# An antibody Fv against thiamine biosynthesis protein S

The antibody covers a largely hydrophobic surface of thiamine biosynthesis protein S from Rhodymeniophycidae, made of strands near the N-terminus, their adjoining loops and one side of a helix. Everything said here about structure and binding is a computer prediction based on modelled interfaces, and none of it is measured.

Target sequence: MKYNIVFVNGQAFNCYQSMCLKDLLIYLNFDTNLVAVEYNKEIINSSFFDAVILKSQDCIEVITIAGGG

Starting Fv: VH: QVQLVQSGAEVKKPGASVKVSCKASGYTLDDDTISWVRQAPGQGIEWMGWIDPDEDFTNYAQKVQGRVTMTTDRSTSTAYMDLRSLRSDDTAVYYCARGKYEVYPFPRAFYGMDVWGQGTTVTVSS VL: DVVMTQSPLSLPVTLGQPASISCRSSQSLQFQNSPSSLNWFQQRPGQSPRRLIYKASNRASGVPDRFSGSGSGTDFTLKISRVEAEDVGFYYCMQDFKLPYTFGGGTKVEIK

Structure prediction before any mutation:
Amino acid sequence: MKYNIVFVNGQAFNCYQSMCLKDLLIYLNFDTNLVAVEYNKEIINSSFFDAVILKSQDCIEVITIAGGG
Amino acid sequence: QVQLVQSGAEVKKPGASVKVSCKASGYTLDDDTISWVRQAPGQGIEWMGWIDPDEDFTNYAQKVQGRVTMTTDRSTSTAYMDLRSLRSDDTAVYYCARGKYEVYPFPRAFYGMDVWGQGTTVTVSS
Amino acid sequence: DVVMTQSPLSLPVTLGQPASISCRSSQSLQFQNSPSSLNWFQQRPGQSPRRLIYKASNRASGVPDRFSGSGSGTDFTLKISRVEAEDVGFYYCMQDFKLPYTFGGGTKVEIK
Repeated sequence: MKYNIVFVNGQAFNCYQSMCLKDLLIYLNFDTNLVAVEYNKEIINSSFFDAVILKSQDCIEVITIAGGG
Repeated sequence: QVQLVQSGAEVKKPGASVKVSCKASGYTLDDDTISWVRQAPGQGIEWMGWIDPDEDFTNYAQKVQGRVTMTTDRSTSTAYMDLRSLRSDDTAVYYCARGKYEVYPFPRAFYGMDVWGQGTTVTVSS
Repeated sequence: DVVMTQSPLSLPVTLGQPASISCRSSQSLQFQNSPSSLNWFQQRPGQSPRRLIYKASNRASGVPDRFSGSGSGTDFTLKISRVEAEDVGFYYCMQDFKLPYTFGGGTKVEIK
């Protein structure tokens, strides 16, 4: 069975094929309205989270936005 | 019973290469990662990298980046670690270890090195 | 890299007495609300390491219940409730939270 291995804040995860970034964030218990995401060194607007399809070796940095309070 | 059996001890000169094998028995080398670590005499343990046989994907520690190649042969359930341009400070016991992912829902987090090989002593001296 | 600091480096113990080994990480090993990604290994003289504890407090299969792990975030402890002669050797903590995976410097347990 084929899986994609991605890194979220440095930690390795096996992901189901064709998993999108939005689903990854939800399954890892992030609030998608309260995060800033860097996908492979590029900031991704939350409106595109469901359009980004994960691939093996993807590096995702997730930062919780604390200033919104 | 699950085992990782490594190839025998090696004595090498500086500048040479060494290739250590790690054969899995009692399970199929399939979904698990194989990590390679080393332990120099009287020293702690250093992680060198890992390979995912399913994706044929590798990640190497920076200290050995450019000198190491990790591969698998799924038909023989064997993992290999090839370390090139050997130096005297590469003298160590080299271990392979199985890494597992959680079984429950995706995404699955990696956890632990649950099975270790017996170790392969590599001595680099002139 | 995540730095793992163990103390003590050497731990002489009396048979039947408790032993405690500390491990501290340079950053949190906890992803969201999950258990911390901290492992303990035992390496008996002349043997390869064997896993004692994973995810900070879970005892691996076949490990005696005198071994226990505790802690979260950055501070972790391995305890042996009553040391036996077979417990002599080196003990290492290891984080599998972030690549590259890193080990503590080790603690030598010996019978005094």

Numbering is sequential along each chain. Antibody residues are marked HC (heavy chain) or LC (light chain), and unmarked residues belong to the target. Each candidate is made from, and compared with, the parent, meaning the best design so far.

At the outset, CDR-H2 rests on the strand residues Ile5 and Phe7. CDR-H3 stretches from Tyr3 across Phe13 and Asn14 to the helix at Leu24, Tyr27 and Leu28. CDR-L1 reaches the end of that helix, and CDR-L3 meets Phe7 and Gly10.

## CDR-H3 along the target strands

The first candidate, HC Y101F/Y104G/R108P, raises predicted affinity and becomes the parent. The pose shifts: HC Tyr101 lay against Asn14, whereas HC Phe101 sits on Ile5, Phe7 and Ala12, a nonpolar patch suited to a ring with no hydroxyl. HC Gly104 grazes Tyr3 and Asn14, where the tyrosine had no lasting contact. HC Pro108 rests on Phe13, giving up the arginine's packing on Tyr3 and its backbone hydrogen bond with Asn14.

Elsewhere, HC Glu102 gains a backbone hydrogen bond to Asn14 and HC Asp52 bonds to Gln57, while HC Trp50 and HC Asp52 leave Ile5. No one change can be credited for the gain.

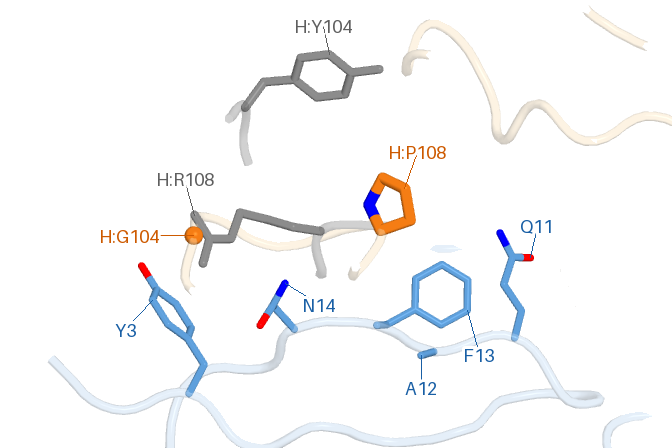
HC R108P and Y104G near Tyr3, Phe13 and Asn14, with old side chains gray, new ones orange and target residues blue. Each close-up shows one of several predicted models, with close polar atoms joined by dashes; the text goes by what most predictions agree on, which may be fewer bonds.

With HC A109M, predicted affinity falls sharply, and the model cannot place the antibody reliably. HC Ala109 lies against Ala12 and Phe13 and shares a backbone hydrogen bond with Ala12. Backbones this close leave little space, so methionine is probably too large.

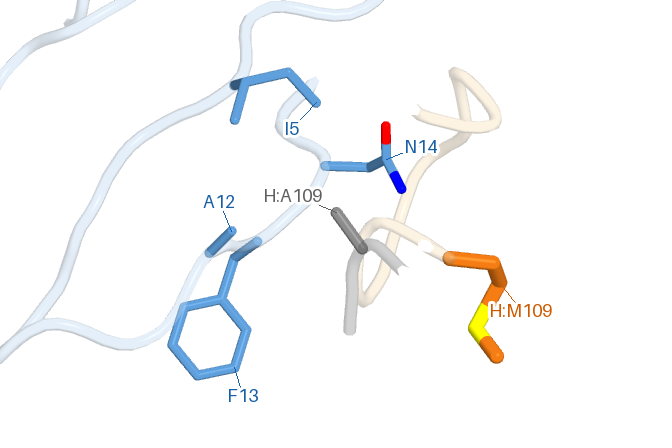
HC A109M, overlaid on the parent's pose, near Ala12 and Phe13.

HC F101N/G104P with LC Q32K gives a poorer predicted binder, again of uncertain pose. Asparagine puts a small polar amide where HC Phe101 covered nonpolar side chains, and proline restricts the backbone at the flexible HC Gly104. LC Gln32 only skims Tyr27 and Asn29, so the heavy-chain changes seem the likelier cause.

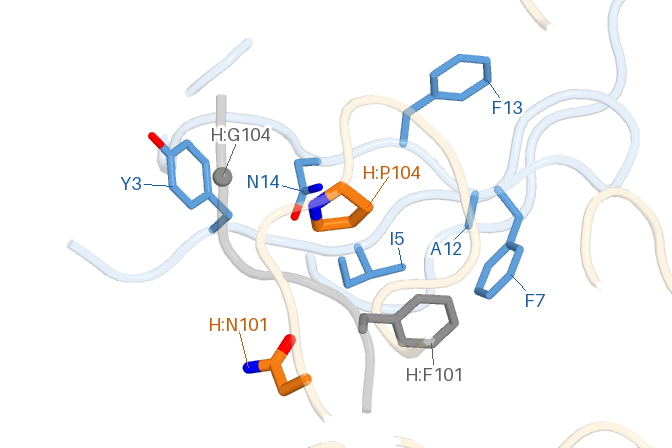
HC F101N and G104P, overlaid on the parent's pose, near Ile5, Phe7, Ala12 and Asn14.

## CDR-H2 and the neighboring loops

The modelled interface deteriorates with HC D31N/F57W/P105G, and no dependable pose emerges. HC Asp31 has no persistent target contact, HC Phe57 leans on Gln57, and HC Pro105 just brushes Tyr3. A bulkier ring or a looser CDR-H3 could be responsible, but these few contacts do not settle it.

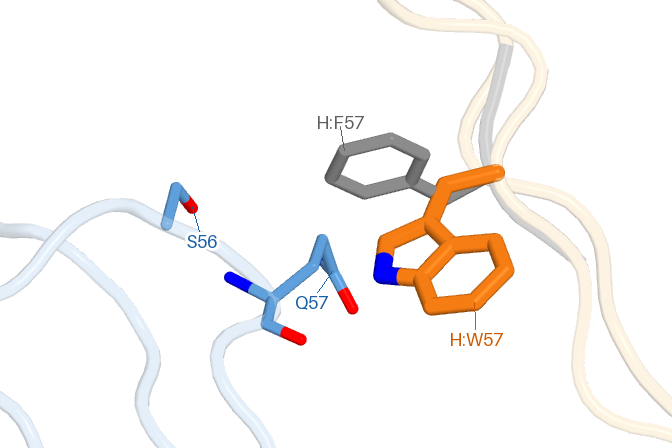
HC F57W, overlaid on the parent's pose, beside Ser56 and Gln57.

HC W50Y/F106S/A109H is computed to be strongly unfavorable. In the parent, HC Trp50 touches Phe7 and Gln57, while HC Phe106 spreads over Asn14, Cys15, Met19, Leu24 and Tyr27. Serine cannot cover that mostly hydrophobic area, and histidine may crowd the site of HC Ala109. Without a trustworthy pose, both explanations remain inferences.

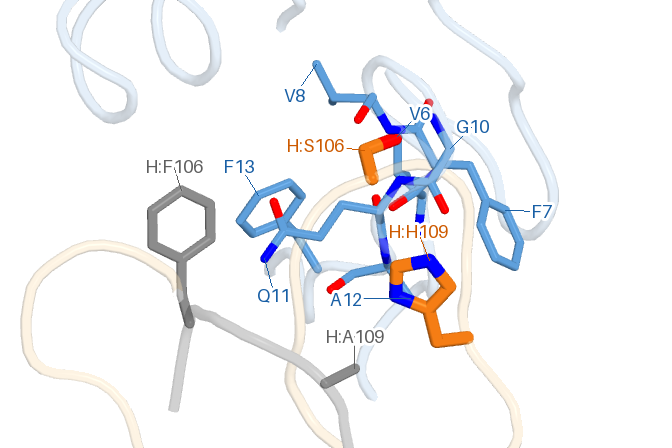
HC F106S and A109H, overlaid on the parent's pose, with Phe7, Ala12 and Phe13.

## The patch at Ile5, Phe7 and Ala12

Predicted affinity drops steeply with HC F101Y/G104Y/P108K. This candidate restores both original tyrosines and places a positive charge where HC Pro108 meets Phe13. Its placement is unresolved, but a hydroxyl and a charge facing nonpolar surfaces would both be costly, and the bulk at HC 104 may also matter.

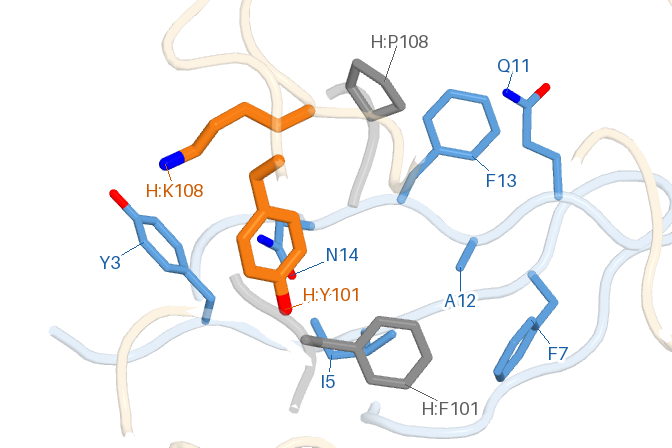
HC P108K and F101Y near Ile5, Phe7, Ala12 and Phe13.

HC F101V/E102L with LC F97Q lowers predicted affinity and leaves the binding mode unclear. Valine is hydrophobic but may be too short to span the patch under HC Phe101. The change also removes the ring of LC Phe97 from Gln11. Because HC Glu102 bonds to Asn14 through backbone, the effect of leucine there is hard to judge.

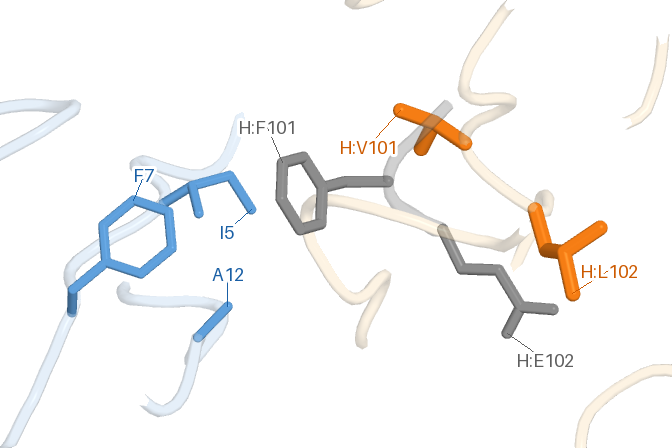
HC F101V and E102L, overlaid on the parent's pose, near Ile5, Phe7 and Ala12.

## CDR-L3 and CDR-H3 around Gly10 to Phe13

LC L99E alone makes a much poorer predicted binder, with no convincing pose. LC Leu99 lies on Phe7 and forms a backbone hydrogen bond with Gly10. Glutamate could in principle keep that bond, so the likely problem is a carboxylate losing water against an aromatic ring, with no partner for its charge.

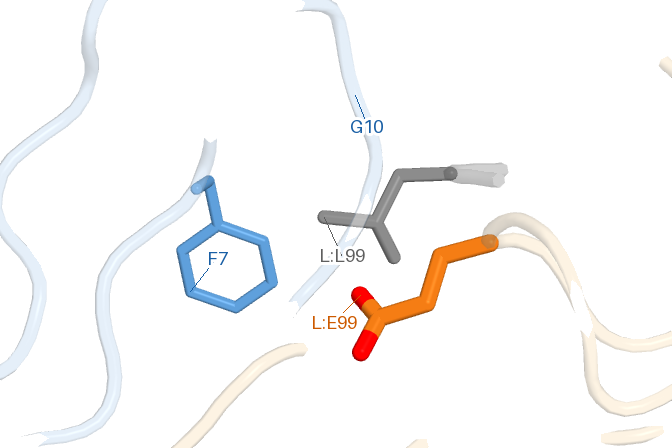
LC L99E beside Phe7 and Gly10.

The modelled interface deteriorates badly with HC W50T/P107W/A109Q, and the complex no longer takes a clear shape. Threonine removes the broad indole that touches Phe7 and Gln57. Tryptophan adds considerable bulk where HC Pro107 meets Phe13 and Tyr27, and glutamine enlarges HC Ala109, which may suffice to explain the loss.

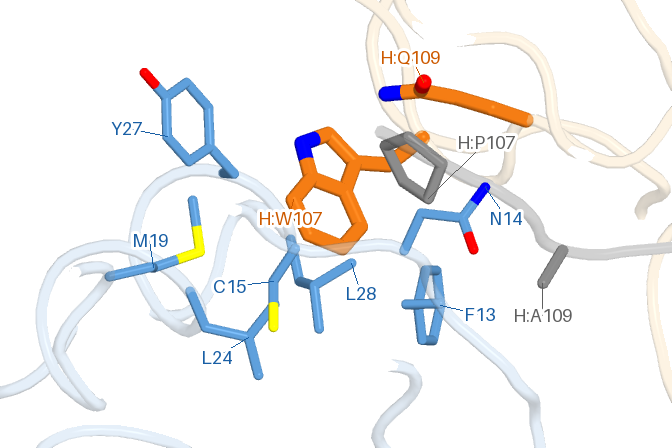
HC P107W and A109Q near Phe13, Asn14 and Tyr27.

HC F101Y/P107T with LC Y101F is also computed to be highly unfavorable, with the pose in doubt. A hydroxyl returns to the ring facing Ile5, Phe7 and Ala12, threonine replaces the proline on Phe13 and Tyr27, and LC Tyr101, which hardly reaches Phe7, loses its hydroxyl. The result fits a preference for phenylalanine at HC 101 without isolating it.

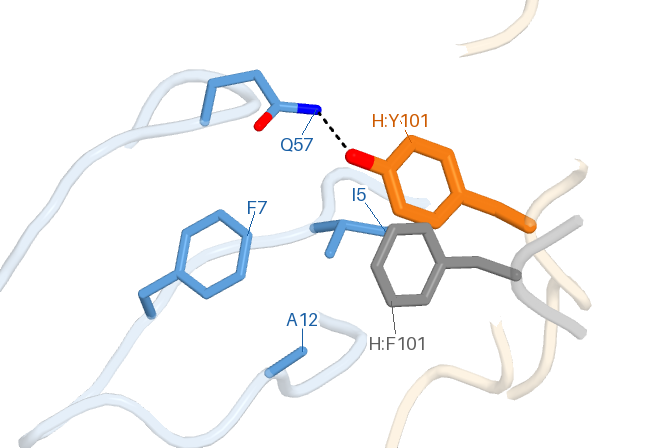
HC F101Y near Ile5, Phe7, Ala12 and Gln57.

For HC G104N with LC F97N/K98H, predicted affinity falls a long way and the model finds no secure placement. LC Phe97 and LC Lys98 lie against Gln11 and Gly10 respectively, and their shorter replacements may fail to cover this turn. Asparagine also adds a side chain at HC 104, close to Tyr3 and Asn14.

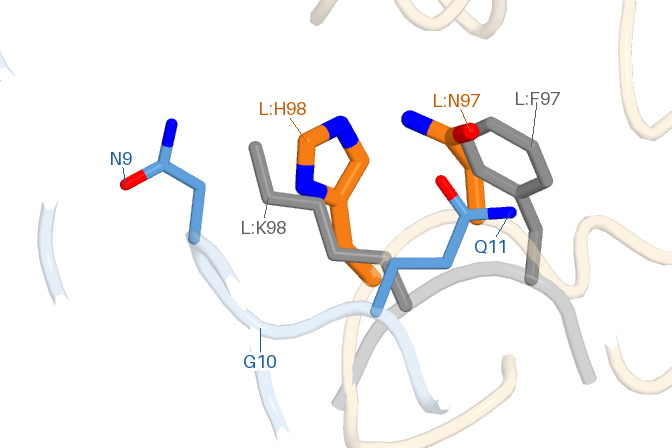
LC F97N and K98H beside Asn9, Gly10 and Gln11.

HC E102L/A109M with LC K98L yields a far poorer predicted binder whose pose is undetermined. HC A109M has already caused a large loss alone, presumably by crowding Ala12 and Phe13. Little can therefore be learned about the leucines introduced near Asn14 and Gly10.

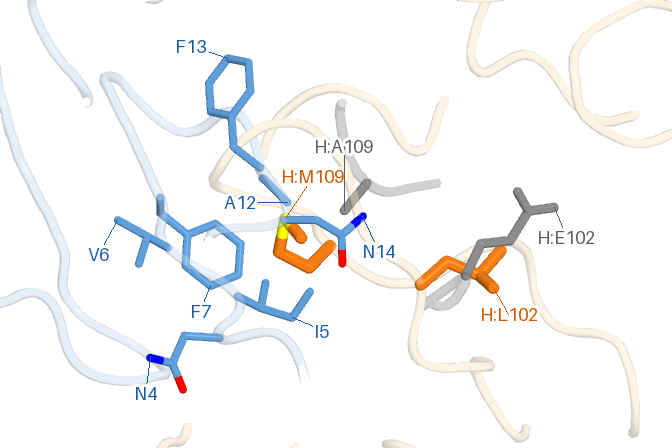
HC A109M and E102L, overlaid on the parent's pose, near Ala12, Phe13 and Asn14.

## Phe13, the helix and the periphery

Predicted affinity rises with HC P107S and LC Q32R/F97Y, and this candidate becomes the parent. HC Ser107 trades proline's packing on Phe13 and Tyr27 for a backbone hydrogen bond with Asn14. Serine has the backbone NH that proline lacks, although so did the earlier threonine and tryptophan, whose size or accompanying changes may have outweighed it.

LC Arg32 bonds to the backbone of Tyr27, which glutamine only skimmed. LC Tyr97 keeps a ring against Gln11 and adds a hydrogen bond. LC Phe31 also gains contact with Tyr27, and LC Leu99 with Gly10. The credit belongs to the combination.

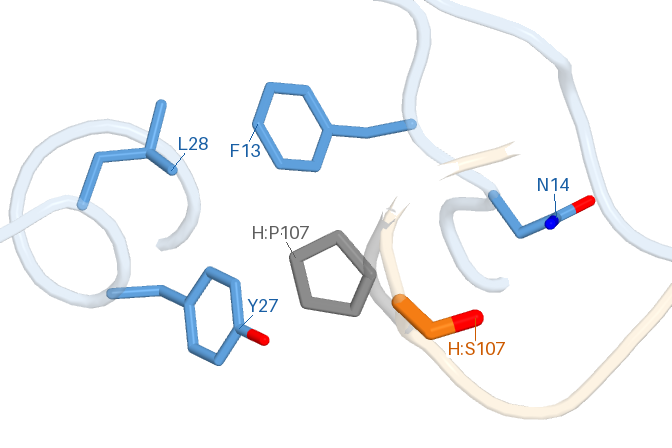
HC P107S near Phe13, Asn14, Tyr27 and Leu28.

HC L29F leaves predicted affinity essentially unchanged and is not kept. Neither side chain at this CDR-H1 position makes sustained contact with the target. The model loses the contact of HC Trp50 with Gln57 and the hydrogen bond from LC Tyr97 to Gln11, suggesting that neither is decisive.

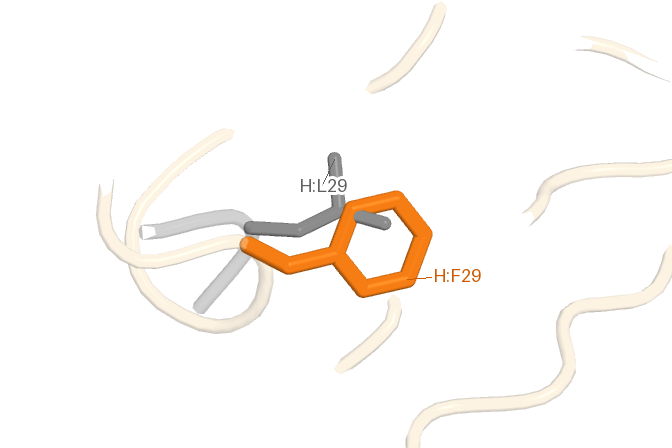
HC L29F, with no target residue close enough to be drawn.

HC P108D is computed to be severely unfavorable and gives no reliable pose. In the current parent, HC Pro108 lightly touches the strand from Gln11 to Asn14. Aspartate would bring a charge beside the Phe13 ring, where shedding its water is probably expensive.

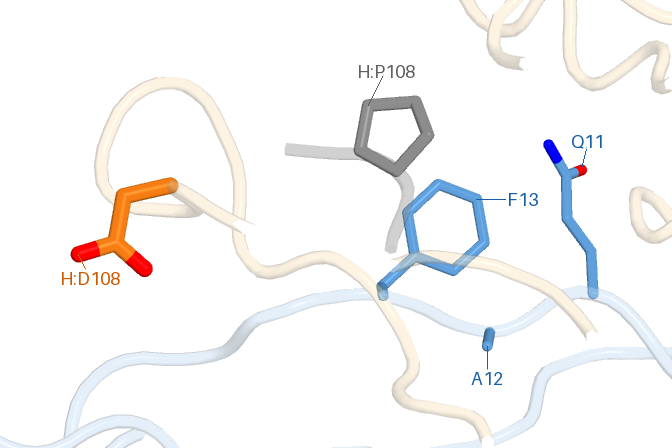
HC P108D, overlaid on the parent's pose, beside Gln11, Ala12 and Phe13.

The modelled interface improves with HC P108L, which is carried into the new parent. Leucine settles against Phe13 where proline made only glancing contact, and LC Lys98 gains contact with Gln11. Taken with aspartate, and less directly with lysine and the original arginine, this suggests that the site favors a nonpolar side chain long enough to reach the ring.

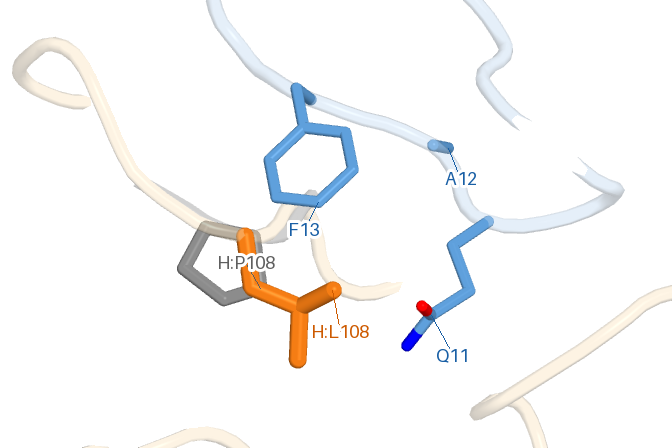
HC P108L beside Gln11, Ala12 and Phe13.

## The contacts around Phe7 and Gln57

HC F101P with LC Y97Q/L99H sends predicted affinity far down, and the pose moves. HC Pro101 leaves Ile5, Phe7 and Ala12 and merely grazes Asn14. LC Gln97 still touches Gln11 but has no hydrogen bond to it, while LC His99 stays on Phe7 but loses both the packing and the backbone bond at Gly10.

HC Trp50 also leaves Phe7, and the hydrogen bonds of HC Asp52 to Gln57 and HC Glu102 to Asn14 disappear. New CDR-H2 contacts with Lys2, Ile5 and Ser56 apparently fail to compensate.

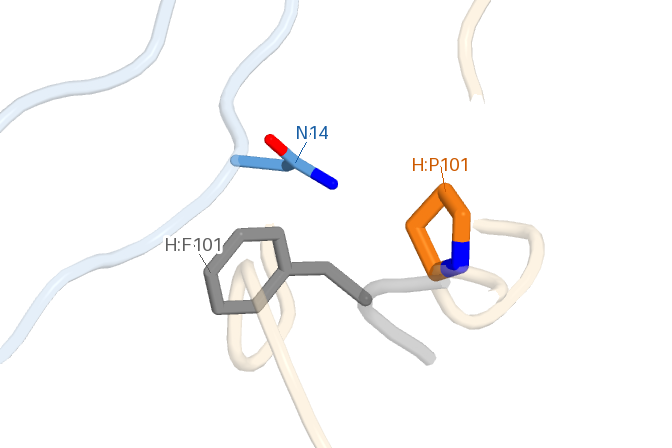
HC F101P near Asn14, with the parent laid onto the new pose.

With HC F57Y, the modelled interface is about as good as before, so the parent stands. Either ring rests on Gln57, and the added hydroxyl finds no evident partner on the target.

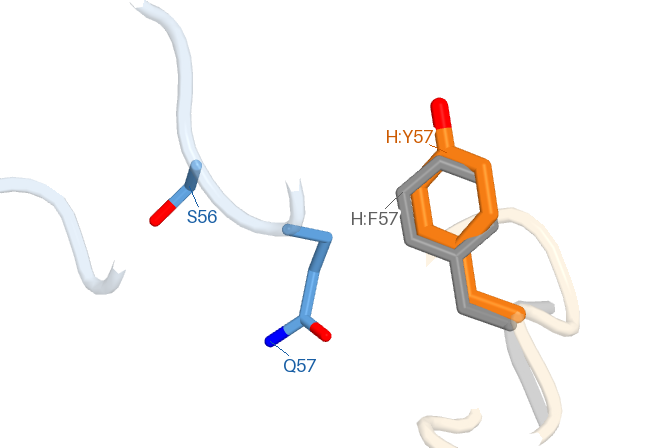
HC F57Y beside Ser56 and Gln57.

## The interface as a whole

The best design carries HC Y101F/Y104G/P107S/R108L and LC Q32R/F97Y. It is a far better predicted binder than the starting Fv, and its interface is modelled with confidence.

Final Fv: VH: QVQLVQSGAEVKKPGASVKVSCKASGYTLDDDTISWVRQAPGQGIEWMGWIDPDEDFTNYAQKVQGRVTMTTDRSTSTAYMDLRSLRSDDTAVYYCARGKFEVGPFSLAFYGMDVWGQGTTVTVSS VL: DVVMTQSPLSLPVTLGQPASISCRSSQSLQFRNSPSSLNWFQQRPGQSPRRLIYKASNRASGVPDRFSGSGSGTDFTLKISRVEAEDVGFYYCMQDYKLPYTFGGGTKVEIK

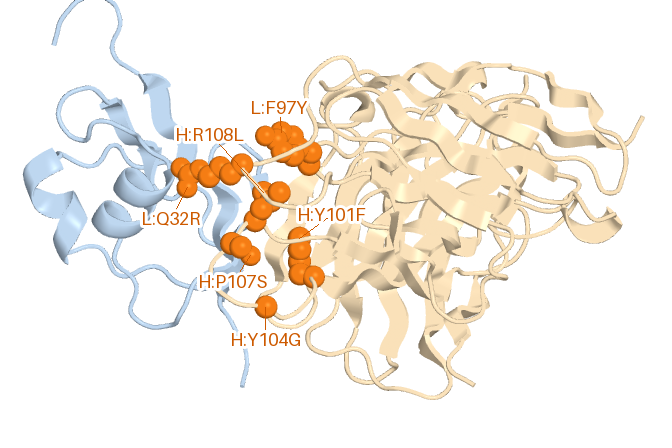
The final complex, with the target pale blue, the binder pale orange and side chains that differ from the start as orange spheres.

The predictions favor hydrophobic cover for the target's strands and helix. HC Phe101 spans Ile5, Phe7 and Ala12, with HC Trp50 and LC Leu99 also on Phe7. HC Leu108 meets Phe13, while HC Phe106 and LC Phe31 extend the cover to the helix around Tyr27. Backbone hydrogen bonds appear to align these contacts: HC Ser107 with Asn14, HC Ala109 with Ala12, and LC Leu99 with Gly10. At the edges, the favored design has LC Arg32 bonding to the Tyr27 backbone, LC Tyr97 at Gln11 and HC Asp52 at Gln57, and HC 57 accepts phenylalanine or tyrosine.

The clearest computed preferences, supported by single changes, are for leucine at HC 108 and LC 99 and a small side chain at HC 109. Phenylalanine at HC 101 and glycine at HC 104 are favored too, though only on evidence from combinations. Above all, the predictions argue against placing a carboxylate on Phe7 or Phe13, or adding bulk where the antibody's backbone pairs with Ala12.